Swapping residues in a nanobody against a NifU domain protein

The target is a NIF system FeS cluster assembly NifU C-terminal domain-containing protein from the Patescibacteria group.

Target sequence: MDKSSEISKIKEILAQTEPYVVGHGGHLEFVSWQPESGVVEVKLEGACETCVLSEITIKFGLAEALQKQLPQVKEVKAWR

Starting nanobody: EVQLLESGGGLVQPGGSLRLSCAASGFTIENHPMSWVRQAPGKGPEWVSGIVSRTGTTYYARSVKGRFTISRDNSKNTLYLQMNSLRAEDTAVYYCARHEVRLTDSYFTLELDYRGQGTLVTVSS

Predicted starting complex, target first:
């Protein structure tokens, strides 16, 4: 799978995840895909300090979801 | 039958260290996202750390990052939590947990499908 197809798949998975994130008060956007390191960068905003679902657990769940469908994905990082 | 058996808890002084173990049976630990969750007396559960299936990428709650290390030994089917620089506020029952991430056309969840009975960690001078 080439980089363009990988980005499309990543964006598809992020779009499927967004209702869950929005339902917990957050906002999720794709930023970049770095296939050599396996890092997906996302912009994850609006997750509150007092939310039941933390930014860290969202990244944990996303990393799991992405790597199951695109095994090249190793890590999800938050872009500032 | 899925089983998770935590051990290694105990009484420790502030600044001390403990290593928790979680022996898994009925499934291959490498194939599932795993975590440690703790519950302090009178408080709700708190997610402490997680490890992603296969790749083993780790994530930590801000309250423990830099002090705790999650790891697994796939040959022993065992999850670990190394806890350093312990503080009184780390006092809690610690649970080993297996998660499931479900993703459909319009639905994503991160669910806890199994946890153990827990092991008590008490940090007191």
């Amino acid at each position: 799978m080439d980089k363009s197809s990988e980005i499309s798949k990543i964006k598809e998975i992020l779009a499927q995840t967004e209702p869950y994130v929005v339902g917990h008060g957050g906002h999720l956007e794709f930023v970049s895909w770095q296939p050599e390191s396996g890092v997906v960068e996302v912009k994850l905003e609006g997750a509150c300090e007092t939310c039941v679902l933390s930014e860290i657990t969202i990244k944990f769940g996303l990393a799991e979801a992405l790597q199951k469908q695109l095994p090249q994905v190793k890590e999800v990082k938050a872009w500032r | 039958e899925v089983q998770l058996l935590e051990s290694g808890g105990g009484l420790v002084q502030p600044g001390g260290s403990l290593r928790l173990s979680c022996a898994a049976s009925g499934f291959t630990i490498e194939n599932h996202p795993m975590s440690w969750v703790r519950q302090a007396p009178g408080k709700g559960p708190e997610w402490v750390s997680g490890i992603v299936s296969r790749t083993g990428t780790t994530y930590y709650a801000r309250s423990v990052k830099g002090r705790f290390t999650i790891s697994r030994d796939n040959s022993k089917n065992t999850l670990y939590l190394q806890m350093n620089s312990l503080r009184a506020e780390d006092t809690a029952v610690y649970y080993c947990a297996r998660h499931e991430v479900r993703l459909t056309d319009s639905y994503f969840t991160l669910e806890l499908d199994y946890r153990g009975q827990g092991t008590l960690v008490t940090v007191s001078s």

Every structure and binding effect here is a computational prediction, not a measurement. Numbering runs sequentially along each chain, with no antibody scheme.

The nanobody sits on a mostly helical face, with its Pro33, Trp47, Val52, Tyr59, His99 and Leu110 gathered around target Phe60. In CDR2, Ser53 hydrogen-bonds to target Glu64 and Gln67, while Thr57 and Tyr59 bond to the target's backbone. In CDR3, Phe108 lies against target Thr17, Tyr20 and Gly61. Each candidate is built on and compared with the template, meaning the best design so far.

1. The swaps are N31D and H99W. Binder Asn31 has no stable contact, and His99 rests on target Phe60. The predicted hold is tighter, and this becomes the template. Trp99 keeps target Phe60 and adds target Val52 and Thr57, while Asp31 stays unengaged. The larger ring plausibly buries more surface, though neither swap is tested alone.

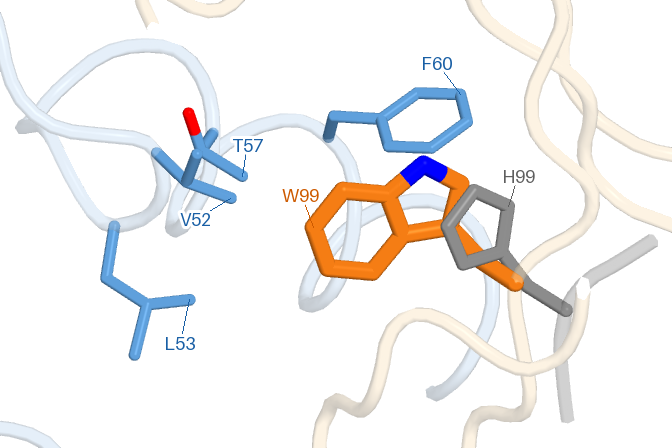
H99W beside target Val52, Thr57 and Phe60, with the old side chain gray, the new one orange and target residues blue. Only one of the repeated predictions is pictured each time, with dashes for its possible hydrogen bonds; the text follows the consensus of the predictions, so the two can differ.

2. W99V replaces that tryptophan, and T104N changes a residue grazing target Gln16. Compared with the template, the pair gives looser predicted binding. Val99 reaches only target Phe60, and Asn104 remains marginal. Losing the ring's reach is the likely cost.

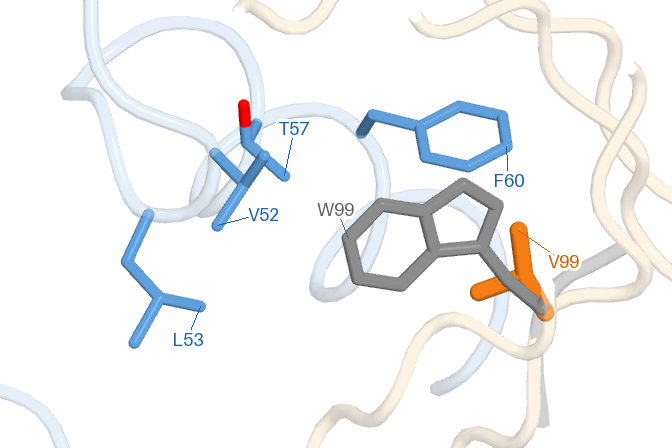
W99V with target Val52, Thr57 and Phe60.

3. V52T alters a binder valine lying against target Phe60 and Glu64. Modelled engagement is about unchanged, so the template stays. Thr52 hydrogen-bonds to target Gln67 but gives up the packing on Glu64, which may be an even trade.

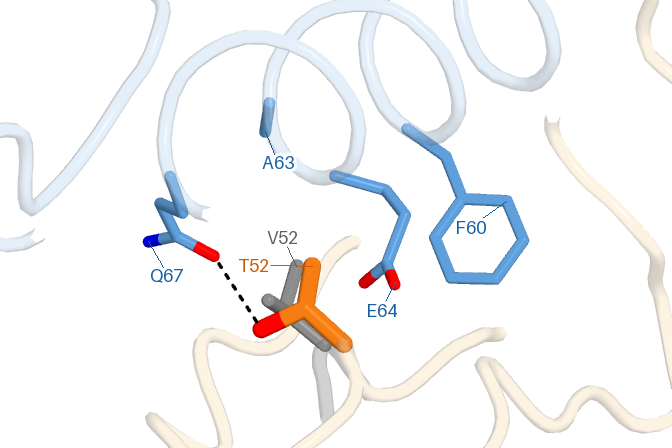
V52T with target Phe60, Ala63, Glu64 and Gln67.

4. F108N removes the CDR3 ring covering target Thr17, Tyr20, Gly61 and Ala65. It leaves a weaker predicted binder. Asn108 hydrogen-bonds to target Thr17 and, backbone to backbone, Gln16, while binder Trp99 and Leu103 lose some packing. The polar bonds apparently cannot repay the lost hydrophobic burial.

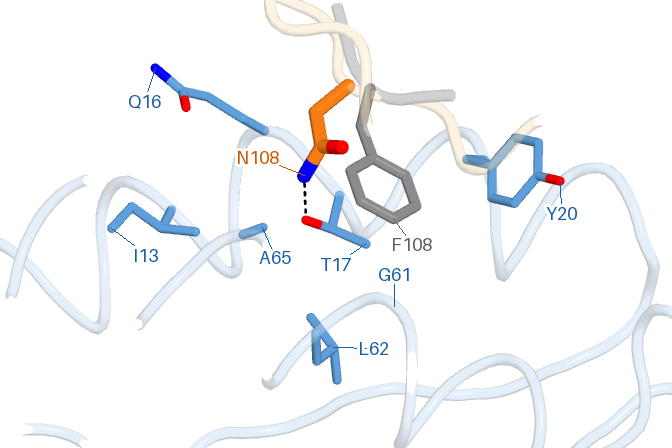
F108N with target Gln16, Thr17, Tyr20 and Gly61.

5. This candidate combines T57Q and F108Q. Binder Thr57 bonds to the backbone of target Lys74, and Phe108 covers the patch at target Tyr20. The computed hold is looser. Gln57 only skims the target, and Gln108 shifts to target Gln16. Either the lost bond or the lost ring could be responsible.

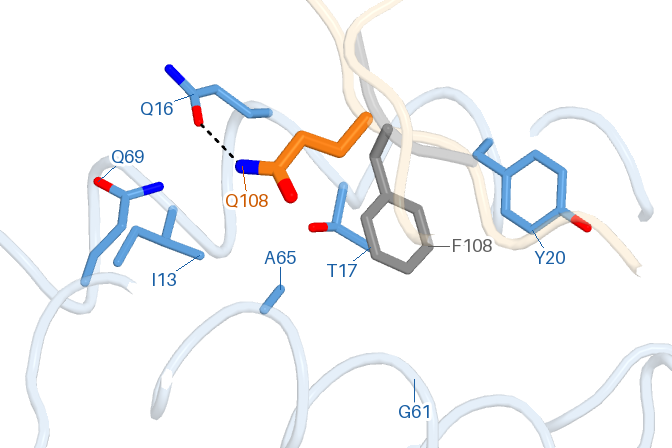
F108Q with target Gln16, Thr17, Tyr20 and Ala65.

6. I51F, T55Q and D105N come together. Binder Ile51 grazes target Phe60, Thr55 hydrogen-bonds to target Gln67, and the Asp105 backbone bonds to target Gln16. Predicted binding roughly matches the template, and the swaps are not kept. Gln55 retains its bond and adds one to the backbone of target Pro71, Asn105 disengages, and Phe51 stays peripheral. Gains and losses may cancel.

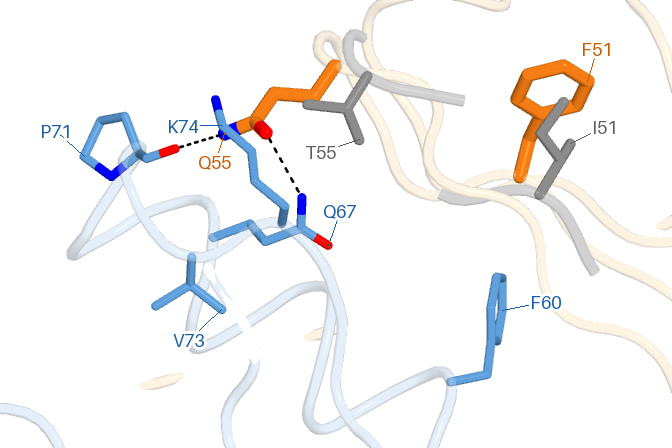
T55Q and I51F with target Phe60, Gln67 and Pro71.

7. The swaps are Y59F, D105M and L110F. Binder Tyr59 bonds to the backbone of target Val76, Asp105 bonds to target Gln16, and Leu110 contacts target Tyr20, Leu53, Thr57 and Gly61. Modelled engagement wanes. Phe59 still packs but loses its bond, Met105 hardly makes contact, and the Phe110 ring settles on target Phe60 and Gly61. The missing tyrosine hydroxyl is one suspect among several.

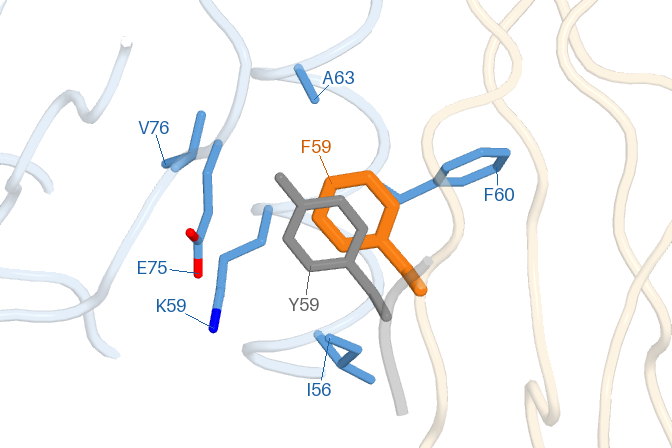
Y59F with target Ile56, Lys59, Phe60, Ala63 and Val76.

8. T57R and Y59E replace the CDR2 residues bonded to the target backbone at Lys74 and Val76; the tyrosine also leans on target Ile56, Lys59 and Ala63. The result is a much weaker predicted binder. Arg57 lies along target Gln67 and Lys74, and Glu59 meets only target Phe60. Losing the backbone bonds and setting a charge against a nonpolar ring probably both hurt.

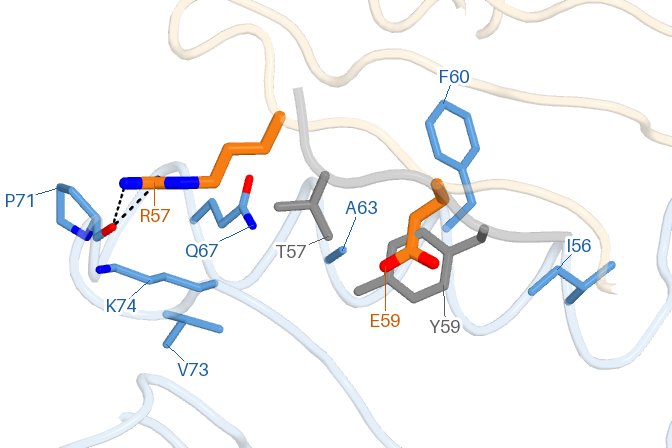
Y59E and T57R with target Ile56, Phe60, Gln67 and Lys74.

9. S53R changes a binder serine whose side chain and backbone both bond to target Glu64. The predicted hold is far looser. Arg53 keeps the backbone bond and forms a salt bridge with that glutamate, so the local contacts don't explain the drop. Binder Tyr59, Leu103 and Leu110 lose some packing, suggesting that the bulk disturbs the overall fit.

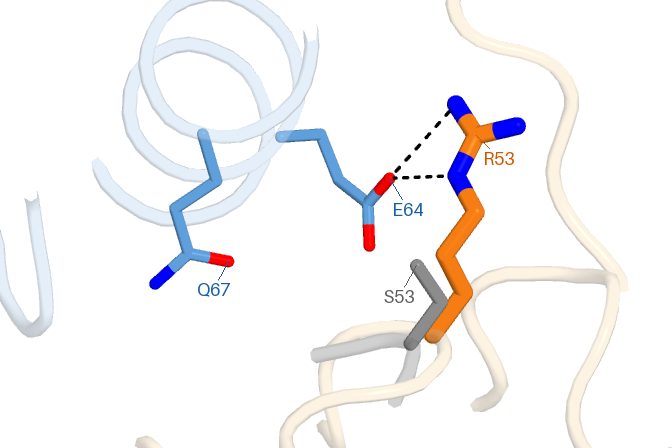
S53R with target Glu64 and Gln67.

10. This candidate carries P33V, G50D and F108R. Binder Pro33 sits against target Phe60 and Glu64, Gly50 brushes the same phenylalanine, and Phe108 covers the patch at target Tyr20. Computed binding is far looser than the template's. No reliable pose emerges, so the new contacts are unknown. Placing charges near nonpolar surfaces is a possible cause.

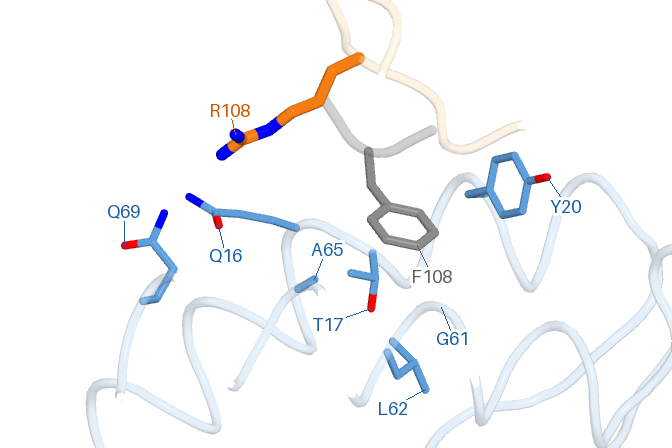
F108R laid onto the template's pose, with target Thr17, Tyr20, Leu62 and Ala65.

11. G50Y, S53N and F108I change the binder residues facing target Phe60, Glu64 and Tyr20, respectively. Predicted engagement falls sharply. The binder cannot be placed with confidence, and no swap can be singled out, though a tyrosine may not fit where glycine was.

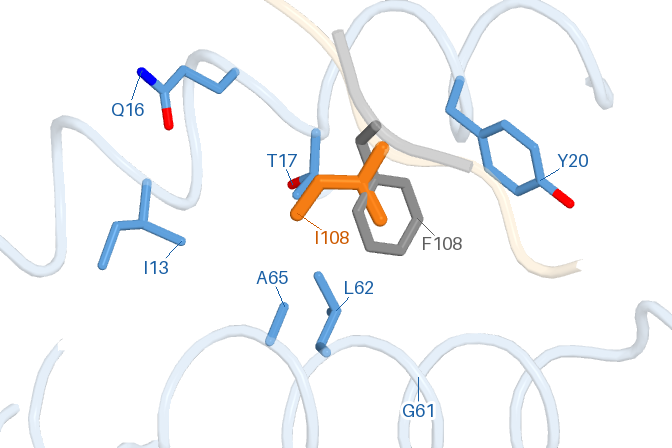
F108I laid onto the template's pose, with target Thr17, Tyr20, Gly61 and Leu62.

12. The swaps are R54T, T55V and L110I. Binder Arg54 has no stable contact in the template, Thr55 bonds to target Gln67, and Leu110 touches target Tyr20, Leu53, Thr57 and Gly61. They leave a stronger predicted binder, which becomes the template. Val55 packs against target Gln67, which Thr54 just brushes. Ile110 trades target Leu53 and Thr57 for Ile58, while binder Phe108 gains target Leu62 and binder Thr109 gains target Tyr20. Better nonpolar fit is a reasonable reading, but the credit belongs to the set.

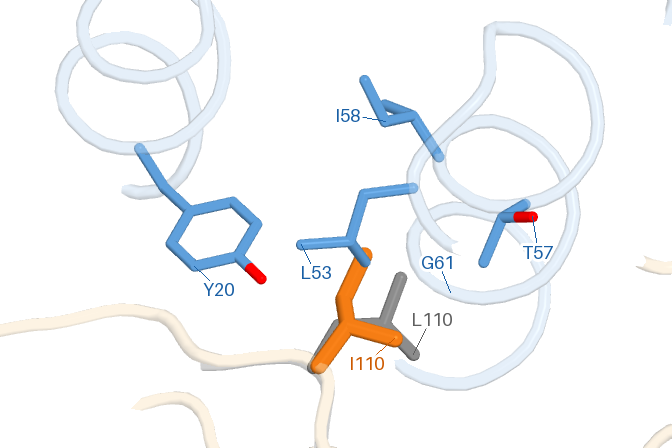
L110I with target Tyr20, Leu53, Thr57, Ile58 and Gly61.

13. G50I, S53D and T109S alter binder residues that respectively graze target Phe60, bond to target Glu64 and Gln67, and rest on target Tyr20. The modelled hold is far looser, with no dependable pose. Asp53 might repel target Glu64, and Ile50 might crowd target Phe60.

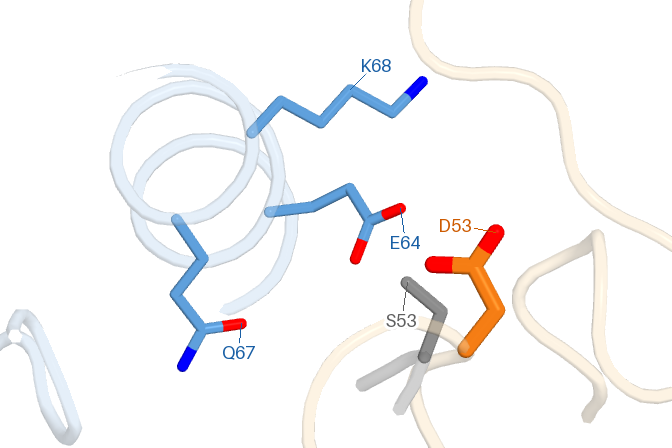
S53D with target Glu64, Gln67 and Lys68.

14. T54V comes with F108V. Binder Thr54 skims target Gln67, and Phe108 now contacts target Thr17, Tyr20 and Leu62. Against the template, predicted binding is looser. Val54 makes no lasting contact, and Val108 lies on target Gln16 and Thr17, missing Tyr20 and Leu62. Hydrophobicity without the ring's reach seems insufficient.

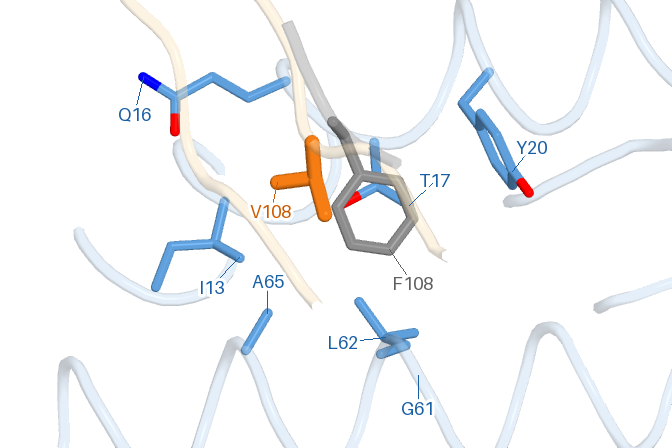
F108V with target Gln16, Thr17, Tyr20 and Leu62.

15. V52M and V101H replace binder valines, the first against target Phe60 and Glu64, the second against target Gly61, Glu64 and Ala65. Computed engagement drops steeply, and the pose is too uncertain to read. Both sites lie against the target helix, so larger side chains may lack room.

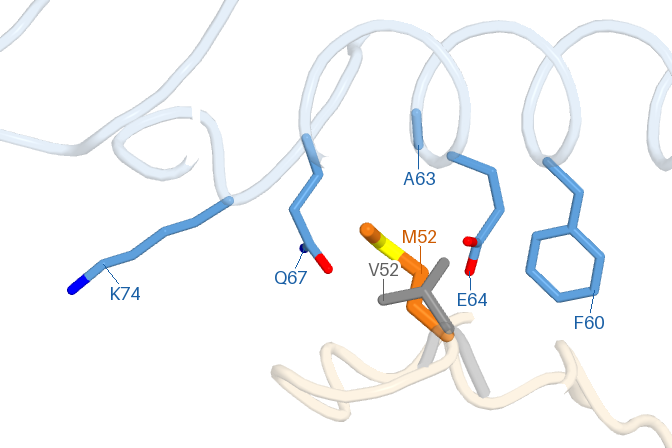
V52M with target Phe60, Ala63, Glu64 and Gln67.

16. S53T adds a methyl to the binder serine bonded to target Glu64 and, through its backbone, Gln67. It leaves a weaker predicted binder. Thr53 holds on to target Glu64 but loses Gln67, and binder Val101 loses target Ala65. As with arginine, extra bulk here appears to unsettle other contacts.

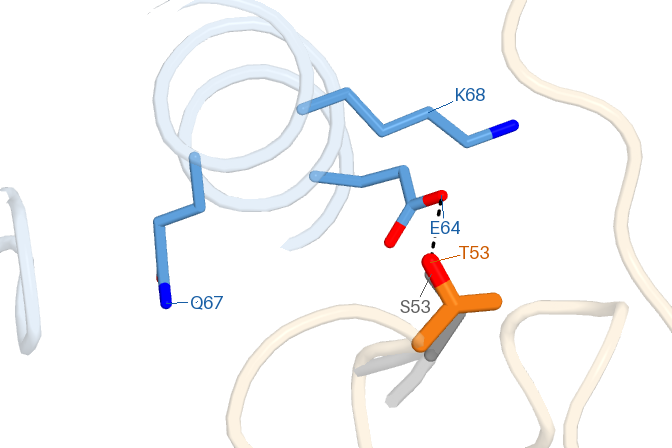
S53T with target Glu64, Gln67 and Lys68.

17. V52T is tried on the current template, where binder Val52 still lies against target Phe60 and Glu64. The predicted hold is tighter, and the swap is kept. Thr52 retains that packing, adds target Ala63 and hydrogen-bonds to target Gln67, as binder Thr57 now does too. The contrast with candidate 3 may arise because binder position 55, now valine, no longer competes for a hydrogen bond to that glutamine.

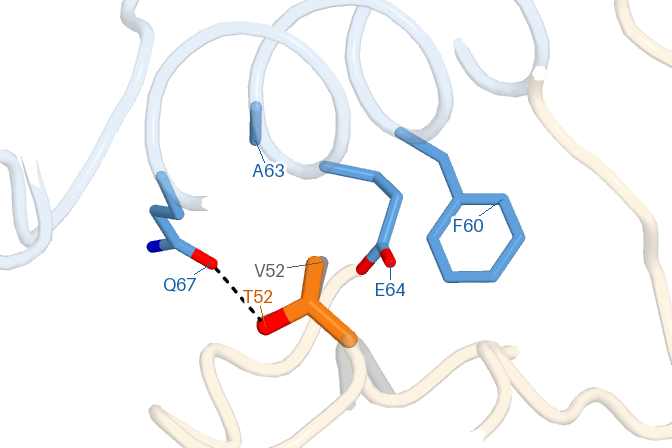
V52T with target Phe60, Ala63, Glu64 and Gln67.

Candidate 17 is the best overall, carrying N31D, V52T, R54T, T55V, H99W and L110I. It is predicted to bind far better than the starting design, with a confidently modelled interface.

Final sequence: EVQLLESGGGLVQPGGSLRLSCAASGFTIEDHPMSWVRQAPGKGPEWVSGITSTVGTTYYARSVKGRFTISRDNSKNTLYLQMNSLRAEDTAVYYCARWEVRLTDSYFTIELDYRGQGTLVTVSS

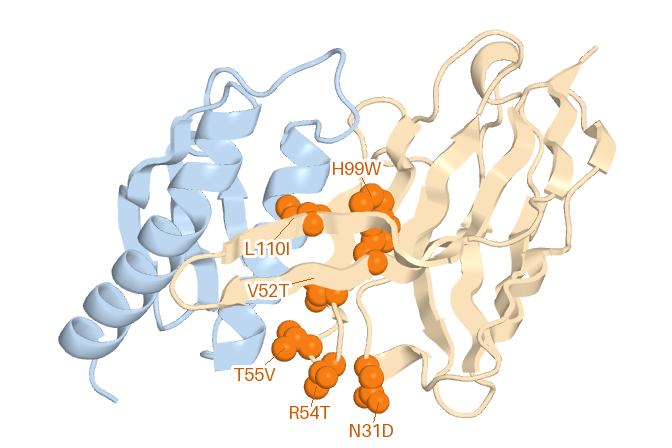
The final complex, with the target pale blue, the binder pale orange and side chains that differ from the start as orange spheres.

The predictions favor a binder that surrounds target Phe60 with nonpolar surface, supplied here by Pro33, Trp47, Tyr59 and a large ring at position 99. On the patch around target Tyr20, they favor binder Phe108, with Thr109 and Ile110 alongside. Every candidate replacing that phenylalanine fares worse, although only asparagine is tested alone.

In CDR2, they favor compact hydrogen-bonding side chains: Ser53 facing target Glu64, and Thr52 facing target Gln67, the latter helping only once Thr54, Val55 and Ile110 are present. Binder Thr57 and Tyr59 appear worth keeping for their bonds to the target backbone.

The clearest thing to avoid is added bulk at binder position 53, even when it offers a salt bridge. Filling in binder Gly50, enlarging positions 52 and 101, or placing charges at 57 and 59 also accompanies large predicted losses, though that evidence comes only from combined swaps.